The starting design is a 113-residue nanobody that sits against a loop-rich face of cytochrome b5 domain-containing protein 1 from Hymenoptera, touching it with all three CDR loops and part of its framework. Every structure and outcome here is a computed prediction, not a measurement.

The target, possibly a single domain of the protein: MAMTENFKCNKCTCQLPYFLPCEVSLHNTTKDCWVSYRGSVYDLTELCNLRKGHQGIELIIAYAGKDISHWSYDNAKEHVAFGESINSTVNNRPSWLDDKYMRGNLTKNARPCRIINVLTGTEAVILICEEDTVARIQERFLGFNAHGTSYTWKFEGLPIDTNCTLTENGIVDERERFLEAGLPDDTYIPAILCYYNDDLTEQ

The starting nanobody: EVQLVESGGGVVQPGGSLRLSCVASRINFADYNFAWYRQTPGNQRDWLATIYYDGVGNYADSVKGRFTVSRDNAKNTVYLQMNSLRPEDTALYYCRDNNHDYWGQGTLVTVSS

Backbone model:
Amino acid sequence: MAMTENFKCNKCTCQLPYFLPCEVSLHNTTKDCWVSYRGSVYDLTELCNLRKGHQGIELIIAYAGKDISHWSYDNAKEHVAFGESINSTVNNRPSWLDDKYMRGNLTKNARPCRIINVLTGTEAVILICEEDTVARIQERFLGFNAHGTSYTWKFEGLPIDTNCTLTENGIVDERERFLEAGLPDDTYIPAILCYYNDDLTEQ
Amino acid sequence: EVQLVESGGGVVQPGGSLRLSCVASRINFADYNFAWYRQTPGNQRDWLATIYYDGVGNYADSVKGRFTVSRDNAKNTVYLQMNSLRPEDTALYYCRDNNHDYWGQGTLVTVSS
């Protein structure tokens, strides 16, 4: 009997990545300058380099790595005064709205991801974006483990589809349910089991 | 697969109005920011306006006061209301969401007497 239905992950291969606020905050220098604005993440590094010395860029640099959704640029006295008016005036349209600076999206919900190495029994809880595919989460895990590509990830005995999010794989964020029950939100974090691909055991 | 389909372009006299539509499919529309761009032959695409997930709109100075961006989450549609049109507004108009690196065919607006 053939399978009559394929579960299809709806993630588009063109989708821009999601970022945690703490990841944006790491890009907080003139040589590596990111900001977030109303759910979008902008890499303004090139703008900072092109407009070095302009008053408006000094304001951007002061907020490097931070959310600037509270800024206004609809009046003659802008908090950011650069961009389209390169003619030495600081009362300009903000250039960070240009799509060329877009790098991705700020997550709607940061959630914990608990990963247990089944060989060693060690575990990590890392913070991820709920919108991340598992493949993206594996990349985040590489920041804590140099052998990320050497692992097989399973949940409740089943392989995890790396093209899908945790939730799409059935690994649900339980924190709201625990809070509604009057429990700490970290009462239980679903565990992903990481099986080490030892090339000496199966080859 | 994400699709954004622009429509509503046409020929209009200077001072006239048009309303462009961008219908999105296969995305969680309410979570996304959308932007309008235009392009004239031989030039790069110019940003015009962005509508954020919370309904806030931001505009390029060249269109501020004349163009209004809006969204209808129930219809998965973004609109660009263009008033007081000028010959320099003649261009191919594109819609784009901020989550995808995708450019459709656009909708042509011609402003001529």

Numbering runs sequentially along each chain, not by an antibody scheme. In CDR2, the binder's Tyr52, Tyr53 and Val56 gather around target Arg38, while Asp54 forms a salt bridge with it. In CDR1, Asn33 hydrogen-bonds to that arginine's backbone and to target Ser40. Target Asp99 is held by binder Arg96 and Tyr37, and in CDR3, Asn99 hydrogen-bonds to target Leu16 and Tyr18. This design is our first incumbent, the best so far, from which each candidate is made and against which it is judged.

Does D54G make this nanobody a weaker binder? Yes, it is predicted to be far weaker. Glycine removes the carboxylate that pairs with target Arg38, and the candidate has no reliable pose. The lost charge pair is the likely cause, though glycine may also loosen CDR2.

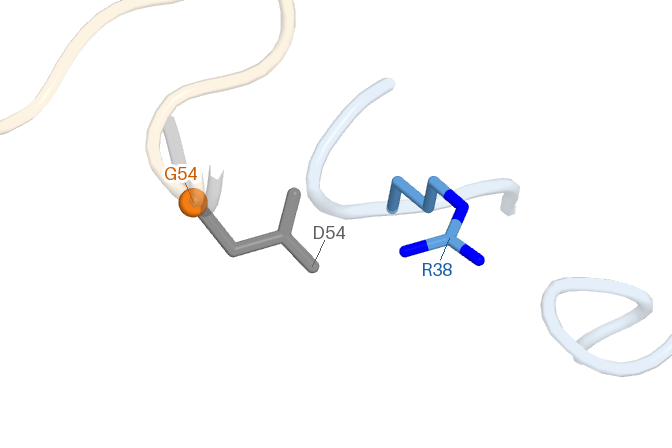
D54G beside target Arg38, overlaid on the incumbent's pose, with the old residue gray, the new one orange and the target blue. Each close-up shows one of several predicted models, with close polar atoms joined by dashes; some don't hold up in repeat predictions, and the text doesn't count them.

Does Y32I/Y52E leave binding unchanged? No, predicted binding drops steeply, and the nanobody cannot be placed with confidence. Binder Tyr32 only grazes target Tyr18, whereas Tyr52 lies against target Tyr37 and Arg38. Glutamate might seem a good partner for arginine, but it gives up a broad aromatic surface. That may be the cost, although the two substitutions cannot be separated.

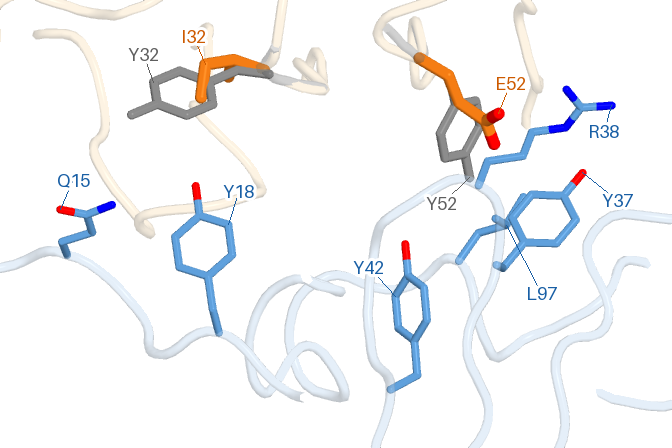
Y32I/Y52E on the incumbent's pose, with target Tyr18, Tyr37, Arg38 and Tyr42.

Can you tell whether V56N/N99H improves or worsens binding? It worsens it greatly in the prediction, leaving no trustworthy pose. A polar amide replaces the valine resting on target Arg38, and a bulkier ring replaces the asparagine bonded to target Tyr18 and, backbone to backbone, Leu16. Either change could be responsible.

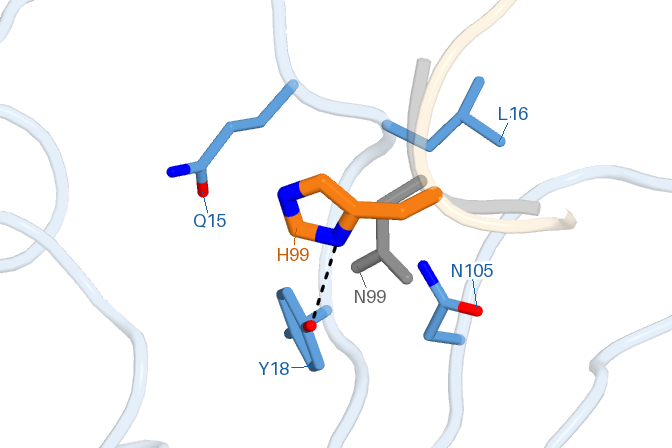
N99H among target Gln15, Leu16, Tyr18 and Asn105.

Does Y53D/N99M give us a weaker binder? Yes, a much weaker one is predicted, with no clear placement. Aspartate removes a ring that lies on target Arg38 and puts a second negative charge beside binder Asp54. Methionine, meanwhile, lacks the amide that seems suited to the polar contacts around target Tyr18.

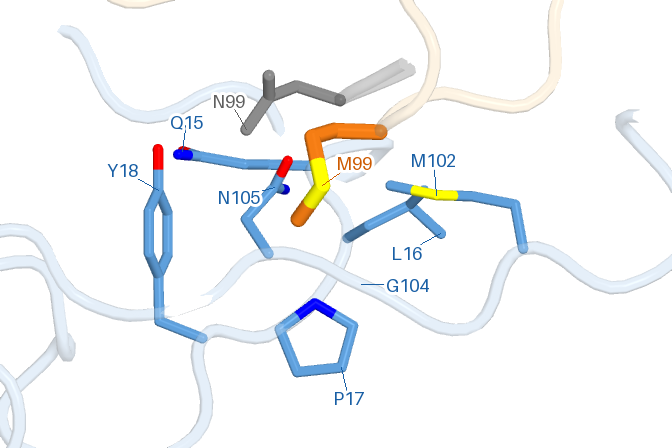
N99M on the incumbent's pose, near target Leu16, Tyr18, Met102 and Asn105.

Is binding the same after Y53L/D101Y? No, computed binding falls sharply, and the pose becomes uncertain. Leucine keeps binder position 53 hydrophobic but offers target Arg38 no flat ring. In CDR3, Asp101 only brushes target Cys14, yet a large tyrosine there could disturb the loop, so the blame stays undecided.

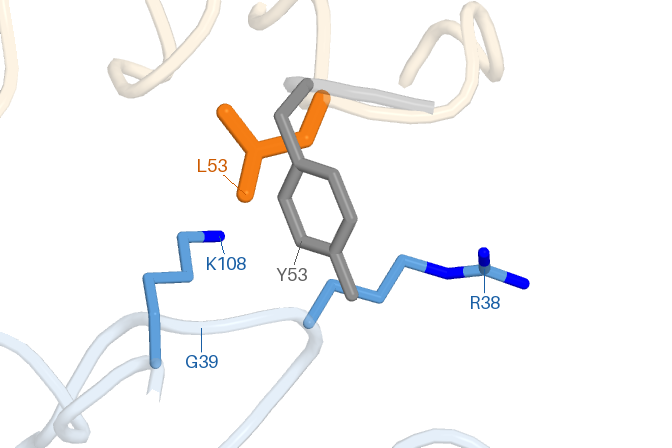
Y53L on the incumbent's pose, with target Arg38, Gly39 and Lys108.

Would you say Y53K/D54T helps or hurts? It hurts predicted binding badly, and no convincing complex emerges. Target Arg38 loses both an aromatic neighbor and its acidic partner, and the incoming lysine may repel it as well.

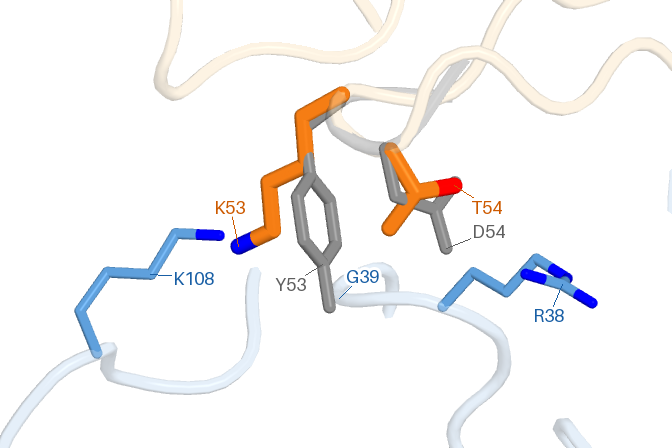
Y53K/D54T overlaid on the incumbent, near target Arg38, Gly39 and Lys108.

Does Y32W/D54A weaken the binder? Yes, severely in the model, which yields no dependable pose. Tryptophan enlarges a residue that scarcely reaches target Tyr18, and alanine removes the salt bridge to target Arg38. The result agrees with D54G, though the tryptophan may contribute.

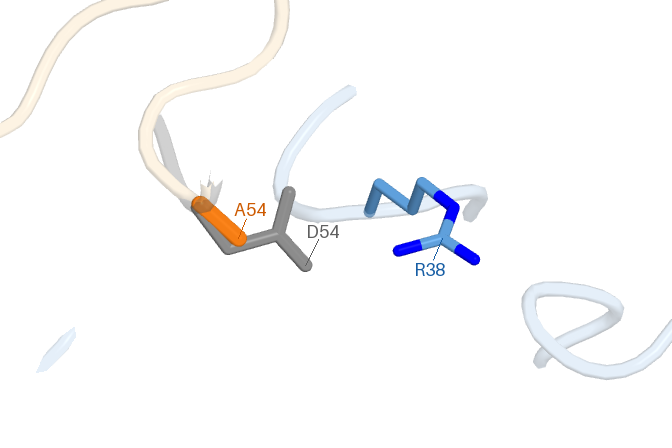
D54A on the incumbent's pose, beside target Arg38.

Does D54T/R96I leave binding where it is? No, predicted binding goes far down, and the placement is unresolved. Two salt bridges are removed together, from binder Asp54 to target Arg38 and from binder Arg96 to target Asp99. Since replacing Asp54 alone is already so costly, we cannot tell what Arg96 is worth.

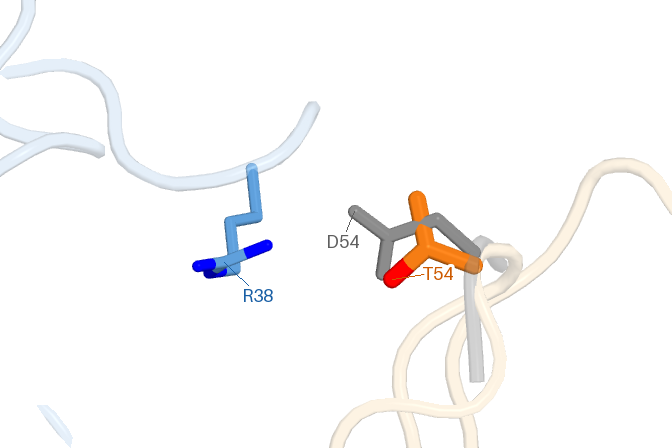
D54T overlaid on the incumbent, next to target Arg38.

Can you tell whether Y32H improves or worsens binding? It improves predicted binding greatly, and this candidate becomes the incumbent. Histidine grazes target Tyr18 just as tyrosine does, so its own contacts do not explain the gain. Elsewhere, binder Asn99 now rests against target Asn105 and gains a backbone hydrogen bond with it, while binder Asn98 loses its bond to target Ser40. Perhaps the smaller polar ring in CDR1 lets CDR3 settle differently.

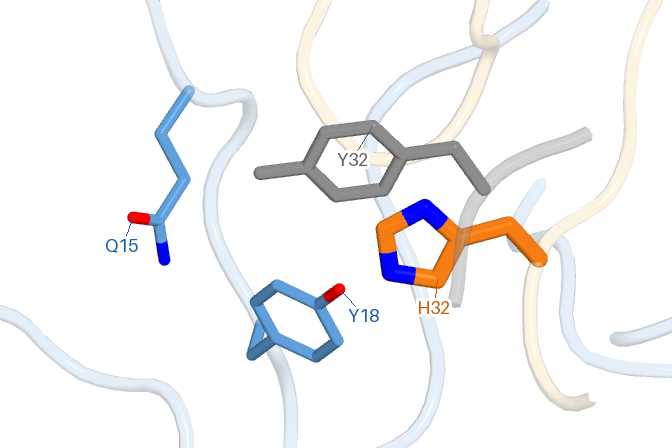
Y32H with target Gln15 and Tyr18.

With His32 carried forward, does N33T/N58F make a weaker binder? Yes, far weaker by prediction, and the pose shifts. Threonine only skims target Arg38 and Ser40, where asparagine makes hydrogen bonds. In CDR2, phenylalanine turns a faint touch on target Leu97 into packing against Tyr37, Pro94 and Leu97 of the target. The lost bonds may outweigh that packing, or the large ring may itself displace the nanobody.

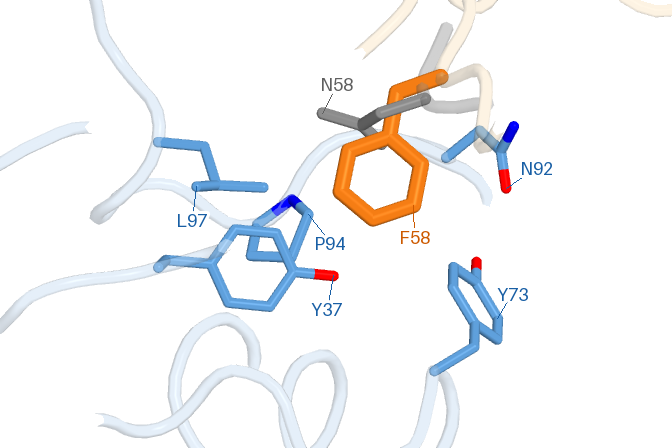
N58F among target Tyr37, Tyr73, Asn92, Pro94 and Leu97.

Does H32L leave binding unchanged? No, modelled binding goes down. The light contact with target Tyr18 gives way to no consistent contact, and the nanobody moves. As both leucine and tyrosine trail histidine, binder position 32 seems to prefer a compact polar ring, and being smaller than tyrosine is not the whole story.

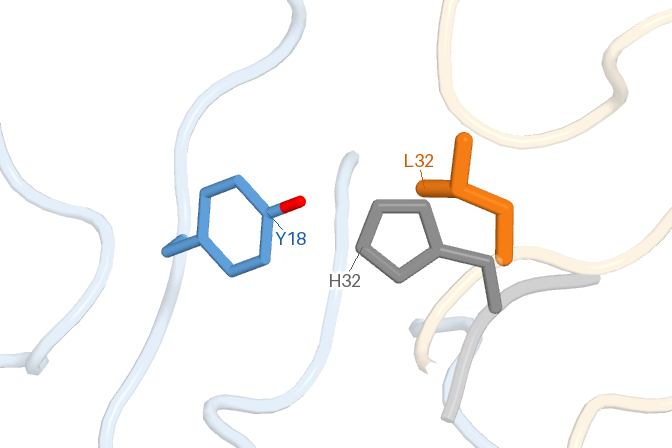
H32L beside target Tyr18.

Is N33D a change for better or worse? Much for the worse, the prediction says, with no credible pose. Aspartate has nearly the shape of asparagine, but its charged side chain cannot donate a hydrogen bond. The bonds to target Ser40 and the Arg38 backbone therefore probably call for a neutral amide.

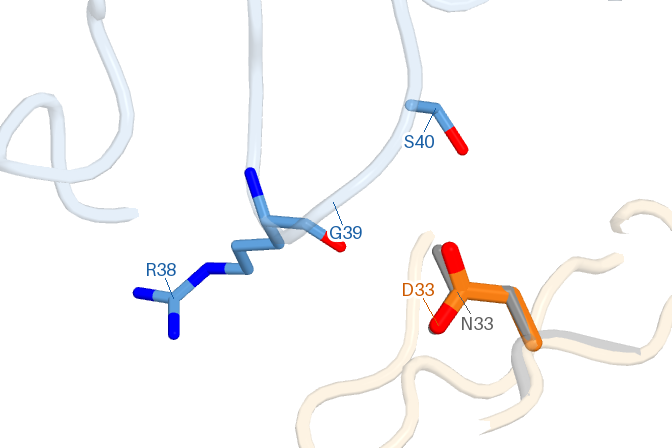
N33D on the incumbent's pose, with target Arg38, Gly39 and Ser40.

Does N33P/A35I weaken binding? Yes, the expected loss is large, and no settled arrangement appears. Proline cannot reproduce the asparagine's bonds to target Arg38 and Ser40, and it constrains the CDR1 backbone. Isoleucine adds bulk where binder Ala35 just reaches target Asp99, so both may do harm.

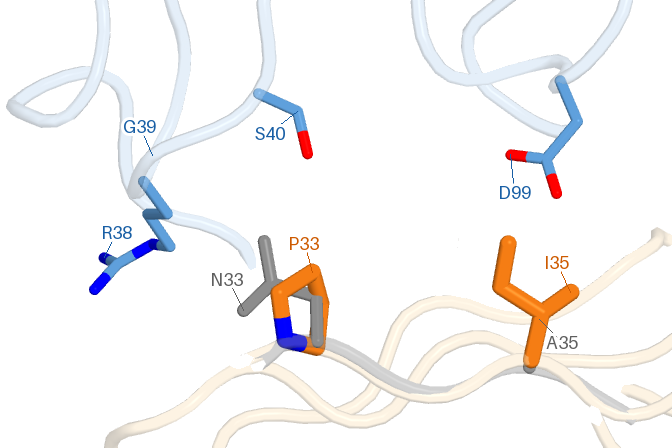
N33P/A35I overlaid on the incumbent, with target Arg38, Ser40 and Asp99.

Does binding hold steady with N33W? No, predicted binding plunges, and the pose is left in doubt. Tryptophan can donate a hydrogen bond, but it is probably too large to sit where asparagine meets target Ser40 and the Arg38 backbone. Size appears to matter here along with polarity.

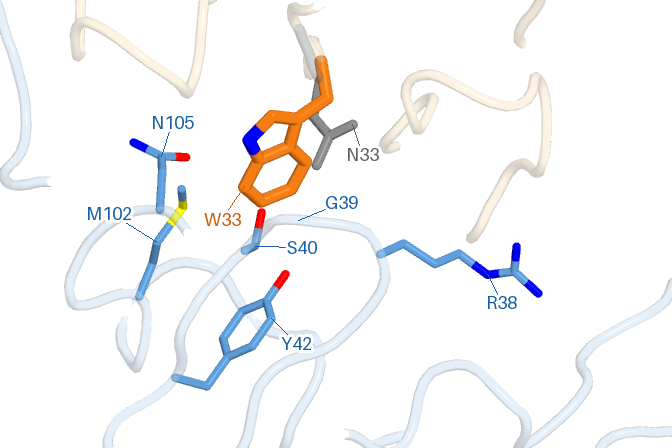
N33W on the incumbent's pose, near target Arg38, Ser40, Tyr42 and Met102.

Would you expect T50D to improve or worsen binding? It worsens computed binding by a wide margin, with no firm placement. Thr50, in CDR2, lies at the fringe of target Asp99, and an aspartate would bring like charges together. Repulsion is a plausible explanation, since charge acts even where contact is slight.

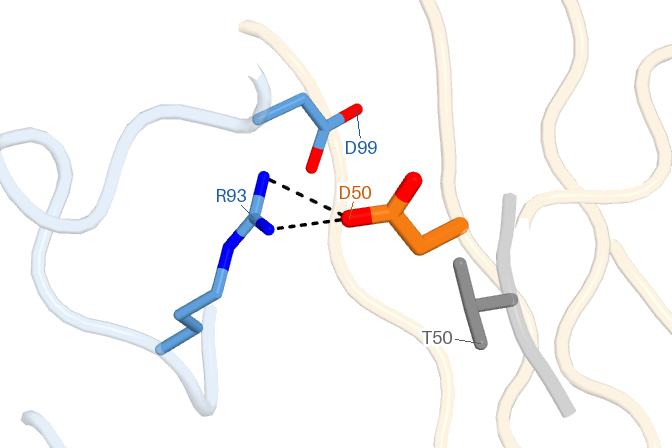
T50D with target Arg93 and Asp99.

Does N58L/Y59Q make the nanobody a weaker binder? No, a stronger one is predicted, and it becomes the incumbent. Where Asn58 hardly meets target Leu97, leucine nestles against both that residue and target Tyr37. Glutamine gives up the faint contact of binder Tyr59 with target Tyr73. Farther off, binder Trp103 gains packing on target Met1, and binder Asn99 loses its backbone bond with target Asn105. Covering a hydrophobic patch is a reasonable explanation, but neither substitution is tested alone, and phenylalanine reaches the same patch in the much poorer N33T/N58F.

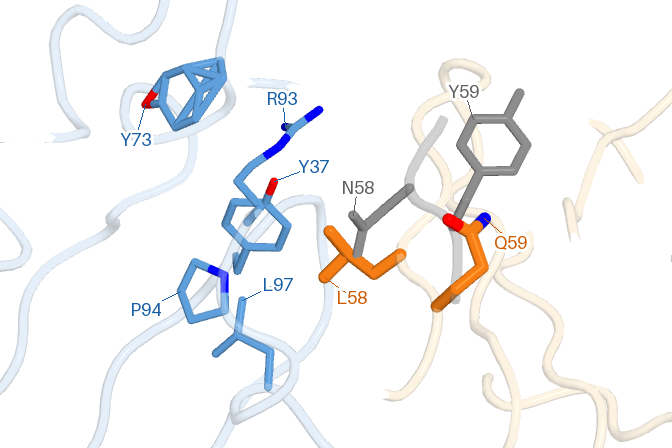
N58L/Y59Q among target Tyr37, Tyr73, Arg93, Pro94 and Leu97.

The best design overall thus carries Y32H/N58L/Y59Q. It is predicted to bind far better than the start, and its interface is modelled with moderate confidence.

Its sequence: EVQLVESGGGVVQPGGSLRLSCVASRINFADHNFAWYRQTPGNQRDWLATIYYDGVGLQADSVKGRFTVSRDNAKNTVYLQMNSLRPEDTALYYCRDNNHDYWGQGTLVTVSS

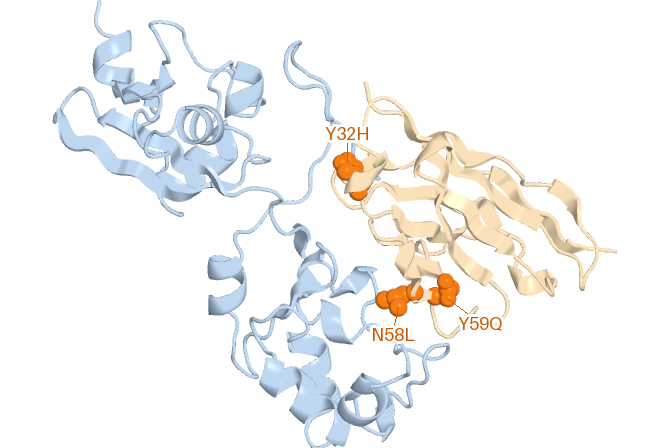
The whole final complex, with the target pale blue, the binder pale orange and the side chains that differ from the start as orange spheres.

So what does this target want from a binder? Around target Arg38, the predictions favor an acidic Asp54, accompanied by aromatic rings at binder positions 52 and 53 and a valine at 56. They favor a small neutral amide, binder Asn33, for target Ser40 and the Arg38 backbone, and histidine next door at 32. Single substitutions support the choices at 32, 33 and 54, while the case for 52, 53 and 56 rests on paired changes.

The favored design also meets target Asp99 with a positive Arg96 and hydrogen bonds from binder Tyr37 and Asn98, keeps binder Asn99 bonded to target Tyr18, and sets a hydrophobic Leu58 against target Tyr37 and Leu97. The predictions argue against stripping the acid or the rings from around target Arg38, putting charge or bulk at binder position 33, and adding an acid near target Asp99.